Scientist: The target is a HigB family toxin from a type II toxin-antitoxin system of a Candidatus Woesearchaeota archaeon: MNVEELKHSLREIFGDQIIFNKQFDYHAELIKNVEDSLISWCNQVKERKIQPISKSVLKDKIVFIKKIGSSTRCIIIKIVNDEFKEIHLGDHTYYNKITKELGIKKSSNTY

The starting design is a 78-residue minibinder: SRARRFRRMVRRNMRAYGRMRLRRIYGGDERRIQAALNRLMEGLDRNLDSQMDTPDYDEDEVYDLALASFNYSIDELQ

Structure prediction before any mutation:
Amino acid sequence: MNVEELKHSLREIFGDQIIFNKQFDYHAELIKNVEDSLISWCNQVKERKIQPISKSVLKDKIVFIKKIGSSTRCIIIKIVNDEFKEIHLGDHTYYNKITKELGIKKSSNTY
Amino acid sequence: SRARRFRRMVRRNMRAYGRMRLRRIYGGDERRIQAALNRLMEGLDRNLDSQMDTPDYDEDEVYDLALASFNYSIDELQ
Repeated sequence: MNVEELKHSLREIFGDQIIFNKQFDYHAELIKNVEDSLISWCNQVKERKIQPISKSVLKDKIVFIKKIGSSTRCIIIKIVNDEFKEIHLGDHTYYNKITKELGIKKSSNTY
Repeated sequence: SRARRFRRMVRRNMRAYGRMRLRRIYGGDERRIQAALNRLMEGLDRNLDSQMDTPDYDEDEVYDLALASFNYSIDELQ
């Protein structure tokens, strides 16, 4: 589907308030062959079948991450006790930047 | 296959780790531990399915994301 149809589908899942990052359209073109995987995952996130990977450092946001295709990551941000707010598509560098800005701590080994 | 061996290793590690964490939460209540562990492993399997649905996934990244989600789920029990 074209990017605007993809965005419409995502708004149907999460609500019209959802915000897409600046690079979204560029990366959406890169993952056209796996759009069904993205939509399926977004539905599962909405249905609470996918557990988040973290909260932000201020604990006001809940973060979900999936690698889509060969180099793209999708990052979904939900406000704690509120609606889903943001969907980001980006490469590994973008992922590192956004997770750093959110203050997401690395996975800890508690063995 | 490589993917099957990786998935088996992740599941084994997370089950052992999860049981250890859950024992600290529920003490010796094996019924509660096993029920919670079953739910955690179902969530792990859904996450692994999602992260491994393309052939070029990075095993280290998949492991890190799986562990992060697993810990998130356990932390919610406390």

Where do they meet?

Colleague: The binder's second and third helices and the loop between them cover target strands bearing hydrophobic I53 and I65 and basic K55, K66, K67 and R73, along with nearby loops. All structures and effects on binding here are computed, not measured.

Scientist: Each step builds on the best design so far, the parent sequence. What does G43N do?

Colleague: It is predicted to boost binding greatly and is carried forward. Glycine, in helix 2, has no lasting contact, whereas asparagine rests against target Q51. That contact may explain the gain, and replacing a flexible glycine may also steady the helix.

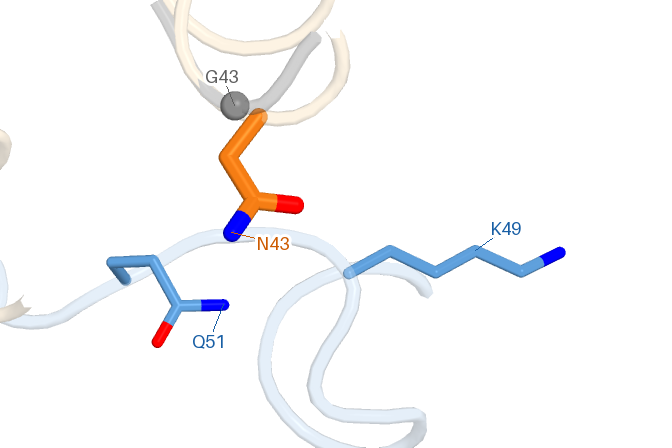
G43N near target K49 and Q51, with the old residue gray, the new one orange and target residues blue. The close-ups each come from a single predicted structure, whose polar contacts are dashed; a bond that most other predictions lack is treated as absent in the text.

Scientist: What about Y17F/E61D?

Colleague: The pair is predicted to be tolerated, without gain, so the parent sequence stays. Position 17 in helix 1 engages the target in neither form. In helix 3, the shorter D61 keeps the salt bridge to target R73 and adds one to K67, so either acid seems to suit this basic patch.

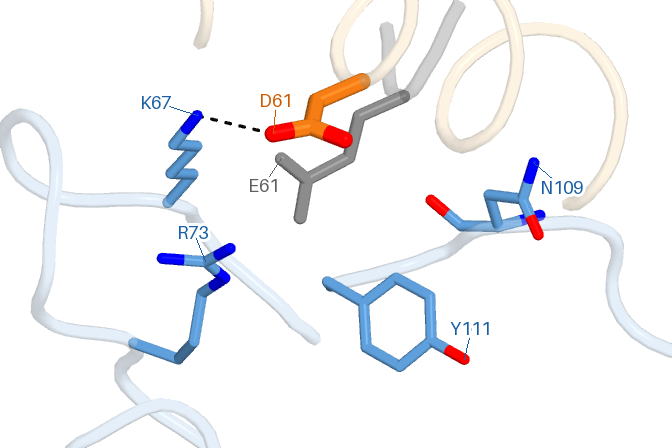
E61D with target K67, R73, N109 and Y111.

Scientist: And Y17Q/L67W/A68V?

Colleague: That is a far poorer predicted binder, with no reliable placement, and is dropped. In the parent's helix 3, L67 grazes target S108 and A68 sits against target I53. Bulky tryptophan or branched valine might disturb this fit, but no substitution is isolated.

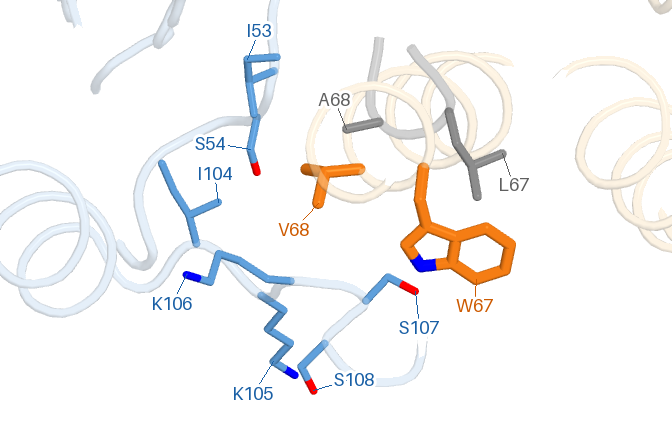
A68V and L67W with target I53, S54 and I104 through S108.

Scientist: What happens with D56N?

Colleague: It is expected to reduce affinity and is not kept. The binder's loop aspartate lies against target S70 and hydrogen-bonds to its backbone, while asparagine only brushes K67 and S70. The charged carboxylate is probably the better acceptor here.

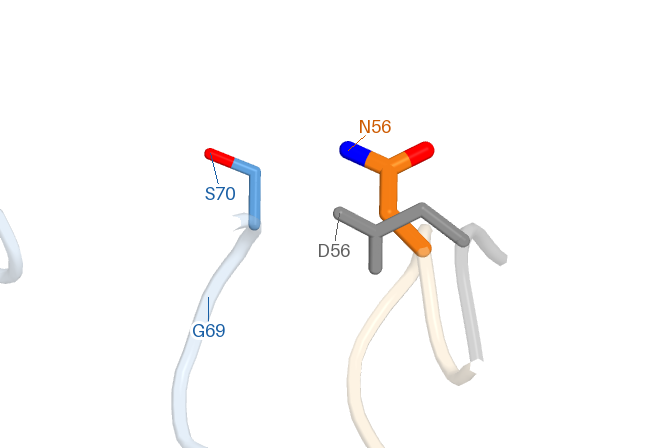
D56N beside target G69 and S70.

Scientist: How does N13R/R24Q fare?

Colleague: It is expected to help, and both substitutions join the parent sequence. N13 only skims target Y111, and neither new helix 1 residue has a persistent contact, so the interface does not explain the gain.

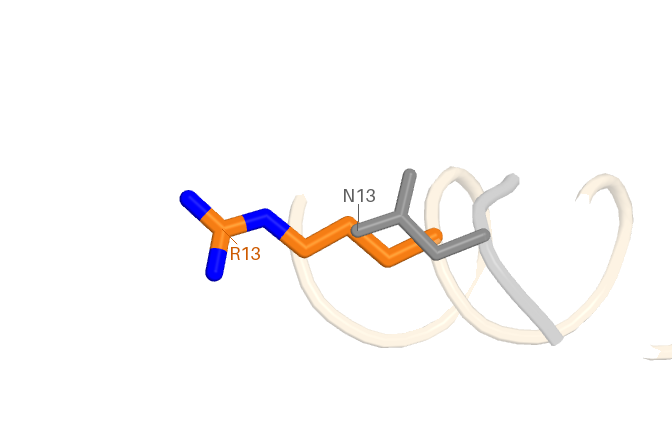
N13R, with no target residue close enough to draw.

Scientist: What of D56N/Y72F/E76D?

Colleague: It is predicted to be very damaging and is discarded. In helix 3, F72 touches target P52 through K55, and D76 forms a salt bridge with K55. However, N56 loses the bond to the target's S70 backbone, and binder R46, Q51 and D53 lose hydrogen bonds as T54 gains others. D56N probably contributes, given its effect alone.

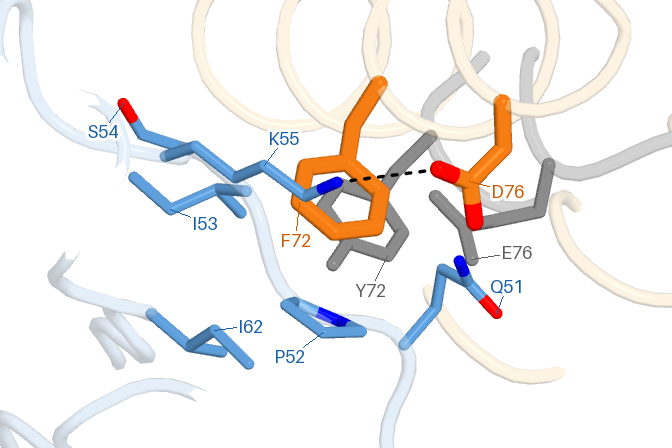
Y72F and E76D with target Q51 through K55 and I62.

Scientist: And Q51D/D56S/D58E?

Colleague: This is predicted to diminish binding sharply, so the parent stands. The variant cannot be placed with confidence. In the parent, binder Q51 bonds to the target backbone at I65 and K67, D56 does so at S70, and D58 just grazes K67. Shorter side chains at 51 and 56 may fail to reach.

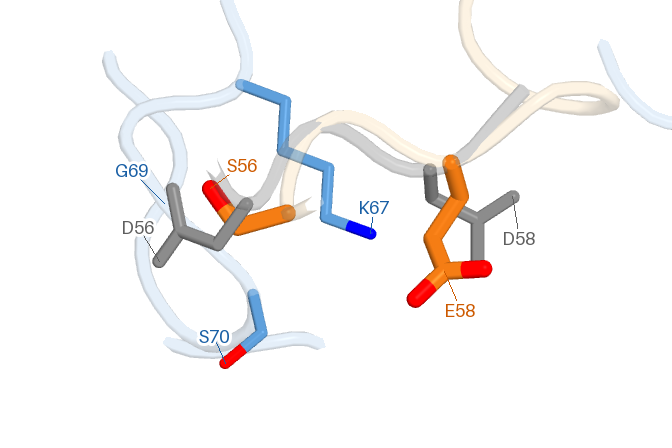
D56S and D58E laid onto the parent's pose, near target K67, G69 and S70.

Scientist: What does A68I do?

Colleague: It is expected to hurt badly and is rejected. Alanine fits against target I53, but isoleucine leaves no dependable model of the complex. Like the earlier valine, it branches at the beta carbon, which may crowd the interface close to the helix backbone.

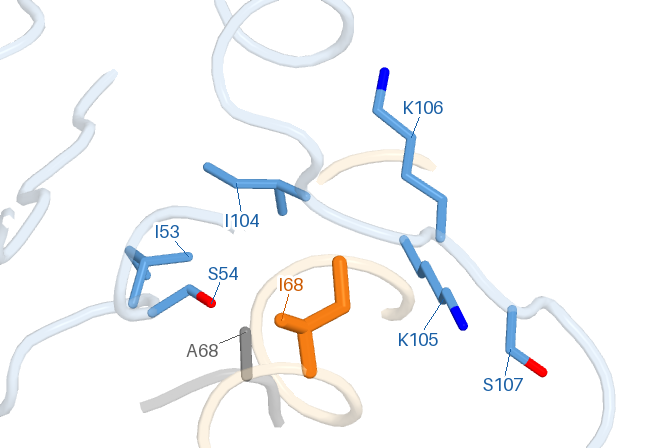
A68I with target I53, S54 and I104 through S107.

Scientist: How about T54V/A68L/S73G?

Colleague: This is expected to enhance affinity and becomes the parent sequence. L68 retains target I53 and also reaches I104. In the binder loop, V54 gives up target V34, while position 73 still only skims target Q51. Hydrogen bonds shift too, with binder S50 gaining target W41 and binder D64 gaining S107. Leucine branches farther out than isoleucine and may fit better, though it cannot take sole credit.

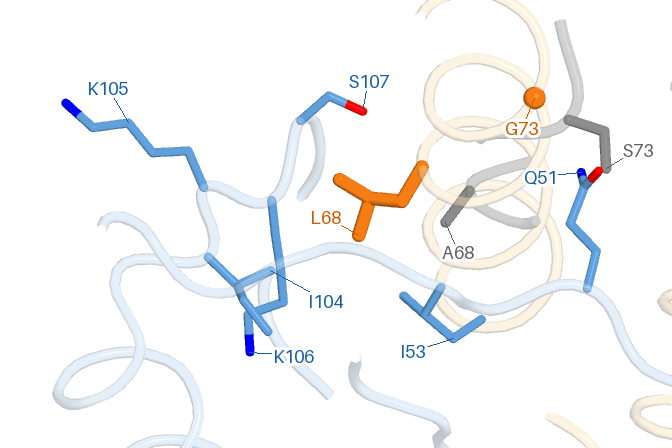
A68L and S73G with target Q51, I53 and I104 through S107.

Scientist: What about L68K/G73T?

Colleague: It is a poorer predicted binder and is set aside. K68 still touches target I53 and I104 and bonds to the K105 backbone, while T73 remains peripheral. Binder N43, S50 and S69 lose hydrogen bonds, though. A charge between isoleucines may be costly, but threonine could share the blame.

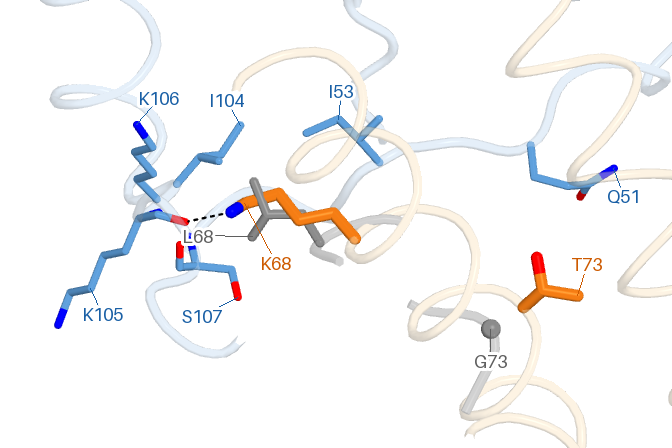
L68K and G73T with target Q51, I53 and I104 through S107.

Scientist: And L65F/L68F?

Colleague: The pair is predicted to diminish binding greatly, so both leucines stay. F65 adds target Y95 to I53 and I65, while F68 trades I104 for K105 and K106. Binder D53 loses its salt bridge to target K66, and binder S69 its bonds to target Q51. The rings may push helix 3 out of position.

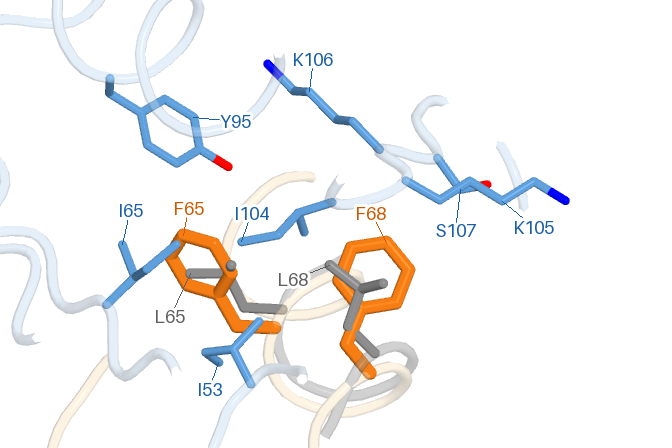
L65F and L68F with target I53, I65, Y95 and I104 through S107.

Scientist: What comes of M14L/A16T/S50A?

Colleague: Predicted binding is about the same, and the parent is retained. Positions 14 and 16 make no steady contact before or after. In helix 2, A50 loses the hydroxyl bond to target W41 but keeps its backbone bond to K66. The hydroxyl looks dispensable, although a new bond from binder D56 to target S70 may compensate.

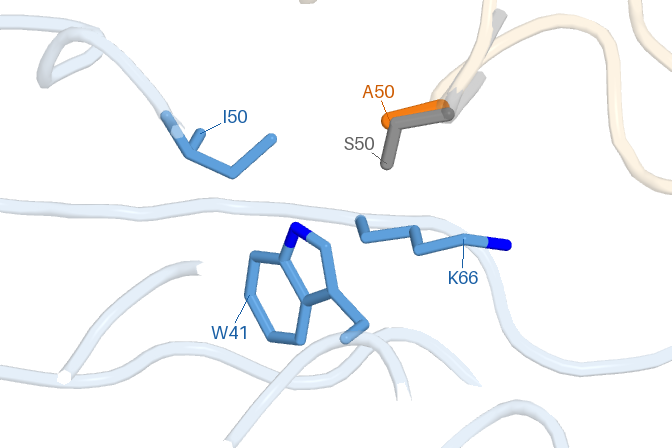
S50A with target W41, I50 and K66.

Scientist: What does D60W do?

Colleague: It is predicted to be tolerated but is not adopted. Early in helix 3, tryptophan lies against target Y111, which aspartate hardly reaches. That residue ends the target chain and may be too mobile to reward the contact.

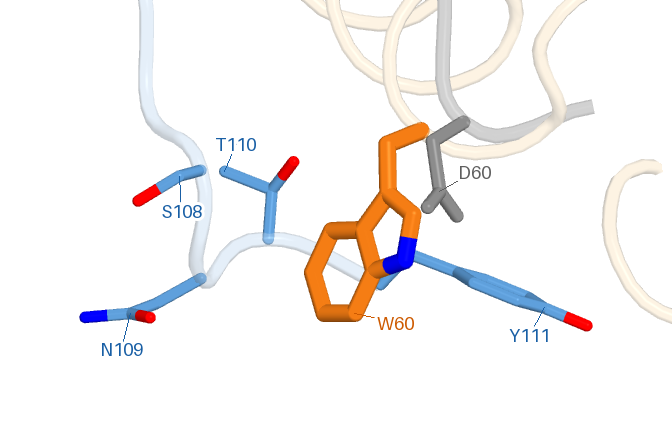
D60W with target S108 through Y111.

Scientist: How does N43G/V54T/A66L fare?

Colleague: It is expected to reduce affinity markedly and is dropped. G43 forfeits both packing and a hydrogen bond with target Q51. T54 regains target V34, and position 66 stays out of contact. Binder S69 also loses its backbone bond to target I53. Since G43N alone was so favorable, its reversal is the likeliest cause.

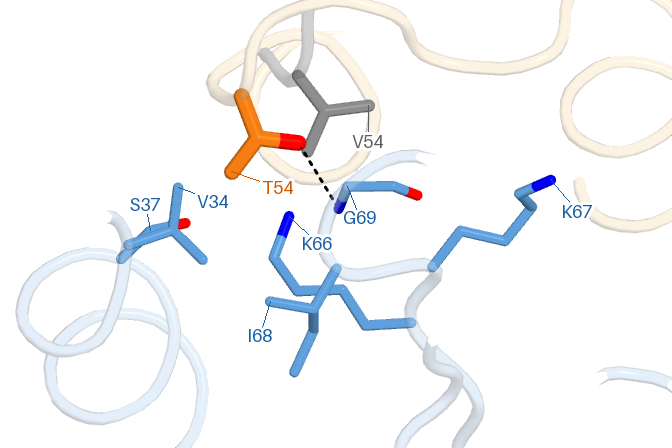
V54T with target V34, S37 and K66 through G69.

Scientist: And S69M?

Colleague: It is predicted to be damaging, so serine remains. From helix 3, its hydroxyl bonds to target Q51 and to the backbone of Q51 and P52. Methionine keeps the main-chain bonds and leans on target Q51 and I53, but that packing apparently cannot replace the hydroxyl's bonds.

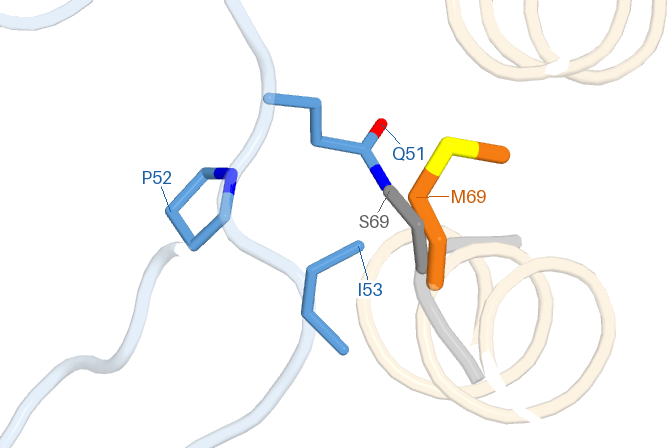
S69M with target Q51, P52 and I53.

Scientist: What about R46W/D53T/L67I?

Colleague: This step is expected to hurt and is not kept. In helix 2, W46 loses arginine's bond to the target's K49 backbone, and T53 swaps a salt bridge with K66 for a hydrogen bond. Binder I67 picks up target T110, while binder D64 loses S107. The polar losses may outweigh the new packing, though their shares are unknown.

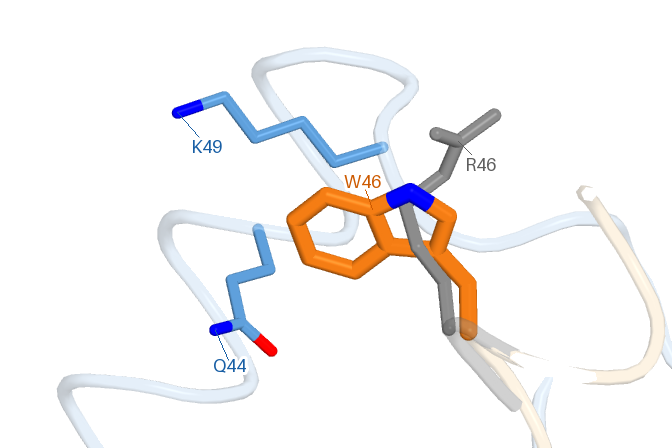
R46W with target Q44 and K49.

Scientist: What happens with L65V?

Colleague: It gives a much poorer predicted binder and is rejected. Leucine spans target I53 and I65, whereas valine reaches only I65, and binder S69 loses its packing and backbone bond with I53. Leucine's reach seems to keep helix 3 seated.

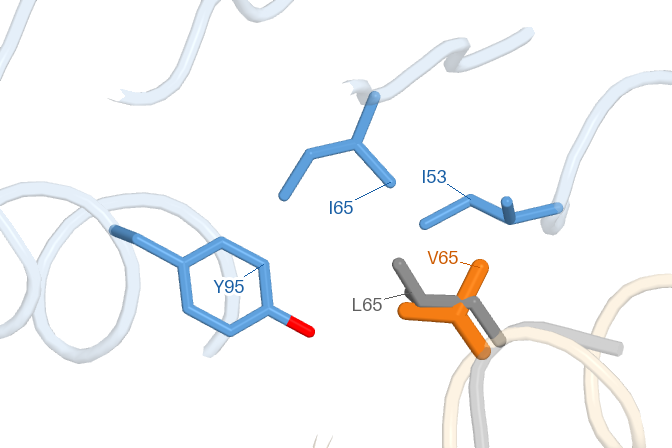
L65V with target I53, I65 and Y95.

Scientist: Which design is best overall?

Colleague: The one carrying N13R/R24Q/G43N/T54V/A68L/S73G, a far better predicted binder than the start, with a confidently modelled interface: SRARRFRRMVRRRMRAYGRMRLRQIYGGDERRIQAALNRLMENLDRNLDSQMDVPDYDEDEVYDLALLSFNYGIDELQ

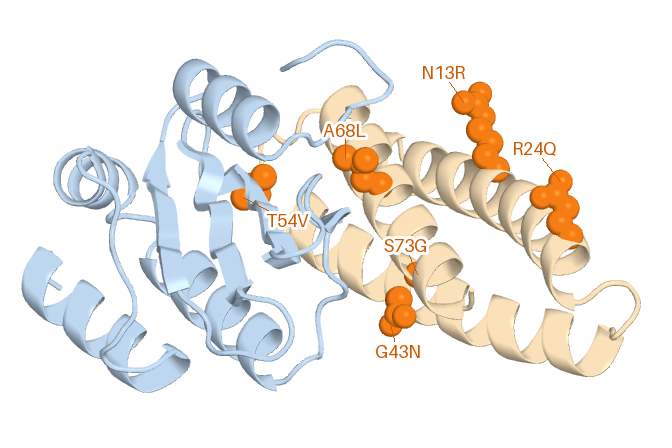
The final complex, with the target pale blue, the binder pale orange and side chains that differ from the start as orange spheres.

Scientist: So what does this target want from a binder?

Colleague: The predictions favor leucines at binder positions 65 and 68, covering target I53, I65 and I104. Around them they favor well-placed polar groups: asparagine at 43 and serine at 69 for target Q51, aspartate at 56 near target K67 and S70, and either acid at 61 for target R73. Binder R46, Q51 and D53 also look worth keeping for their bonds to the target backbone and K66, though that evidence comes from combined substitutions.

They disfavor valine at 65, isoleucine at 68, glycine at 43, asparagine at 56 and methionine at 69. With less certainty, they also argue against lysine at 68 and against phenylalanine in place of both leucines. Added bulk at the rim, as at position 60, brings no predicted gain.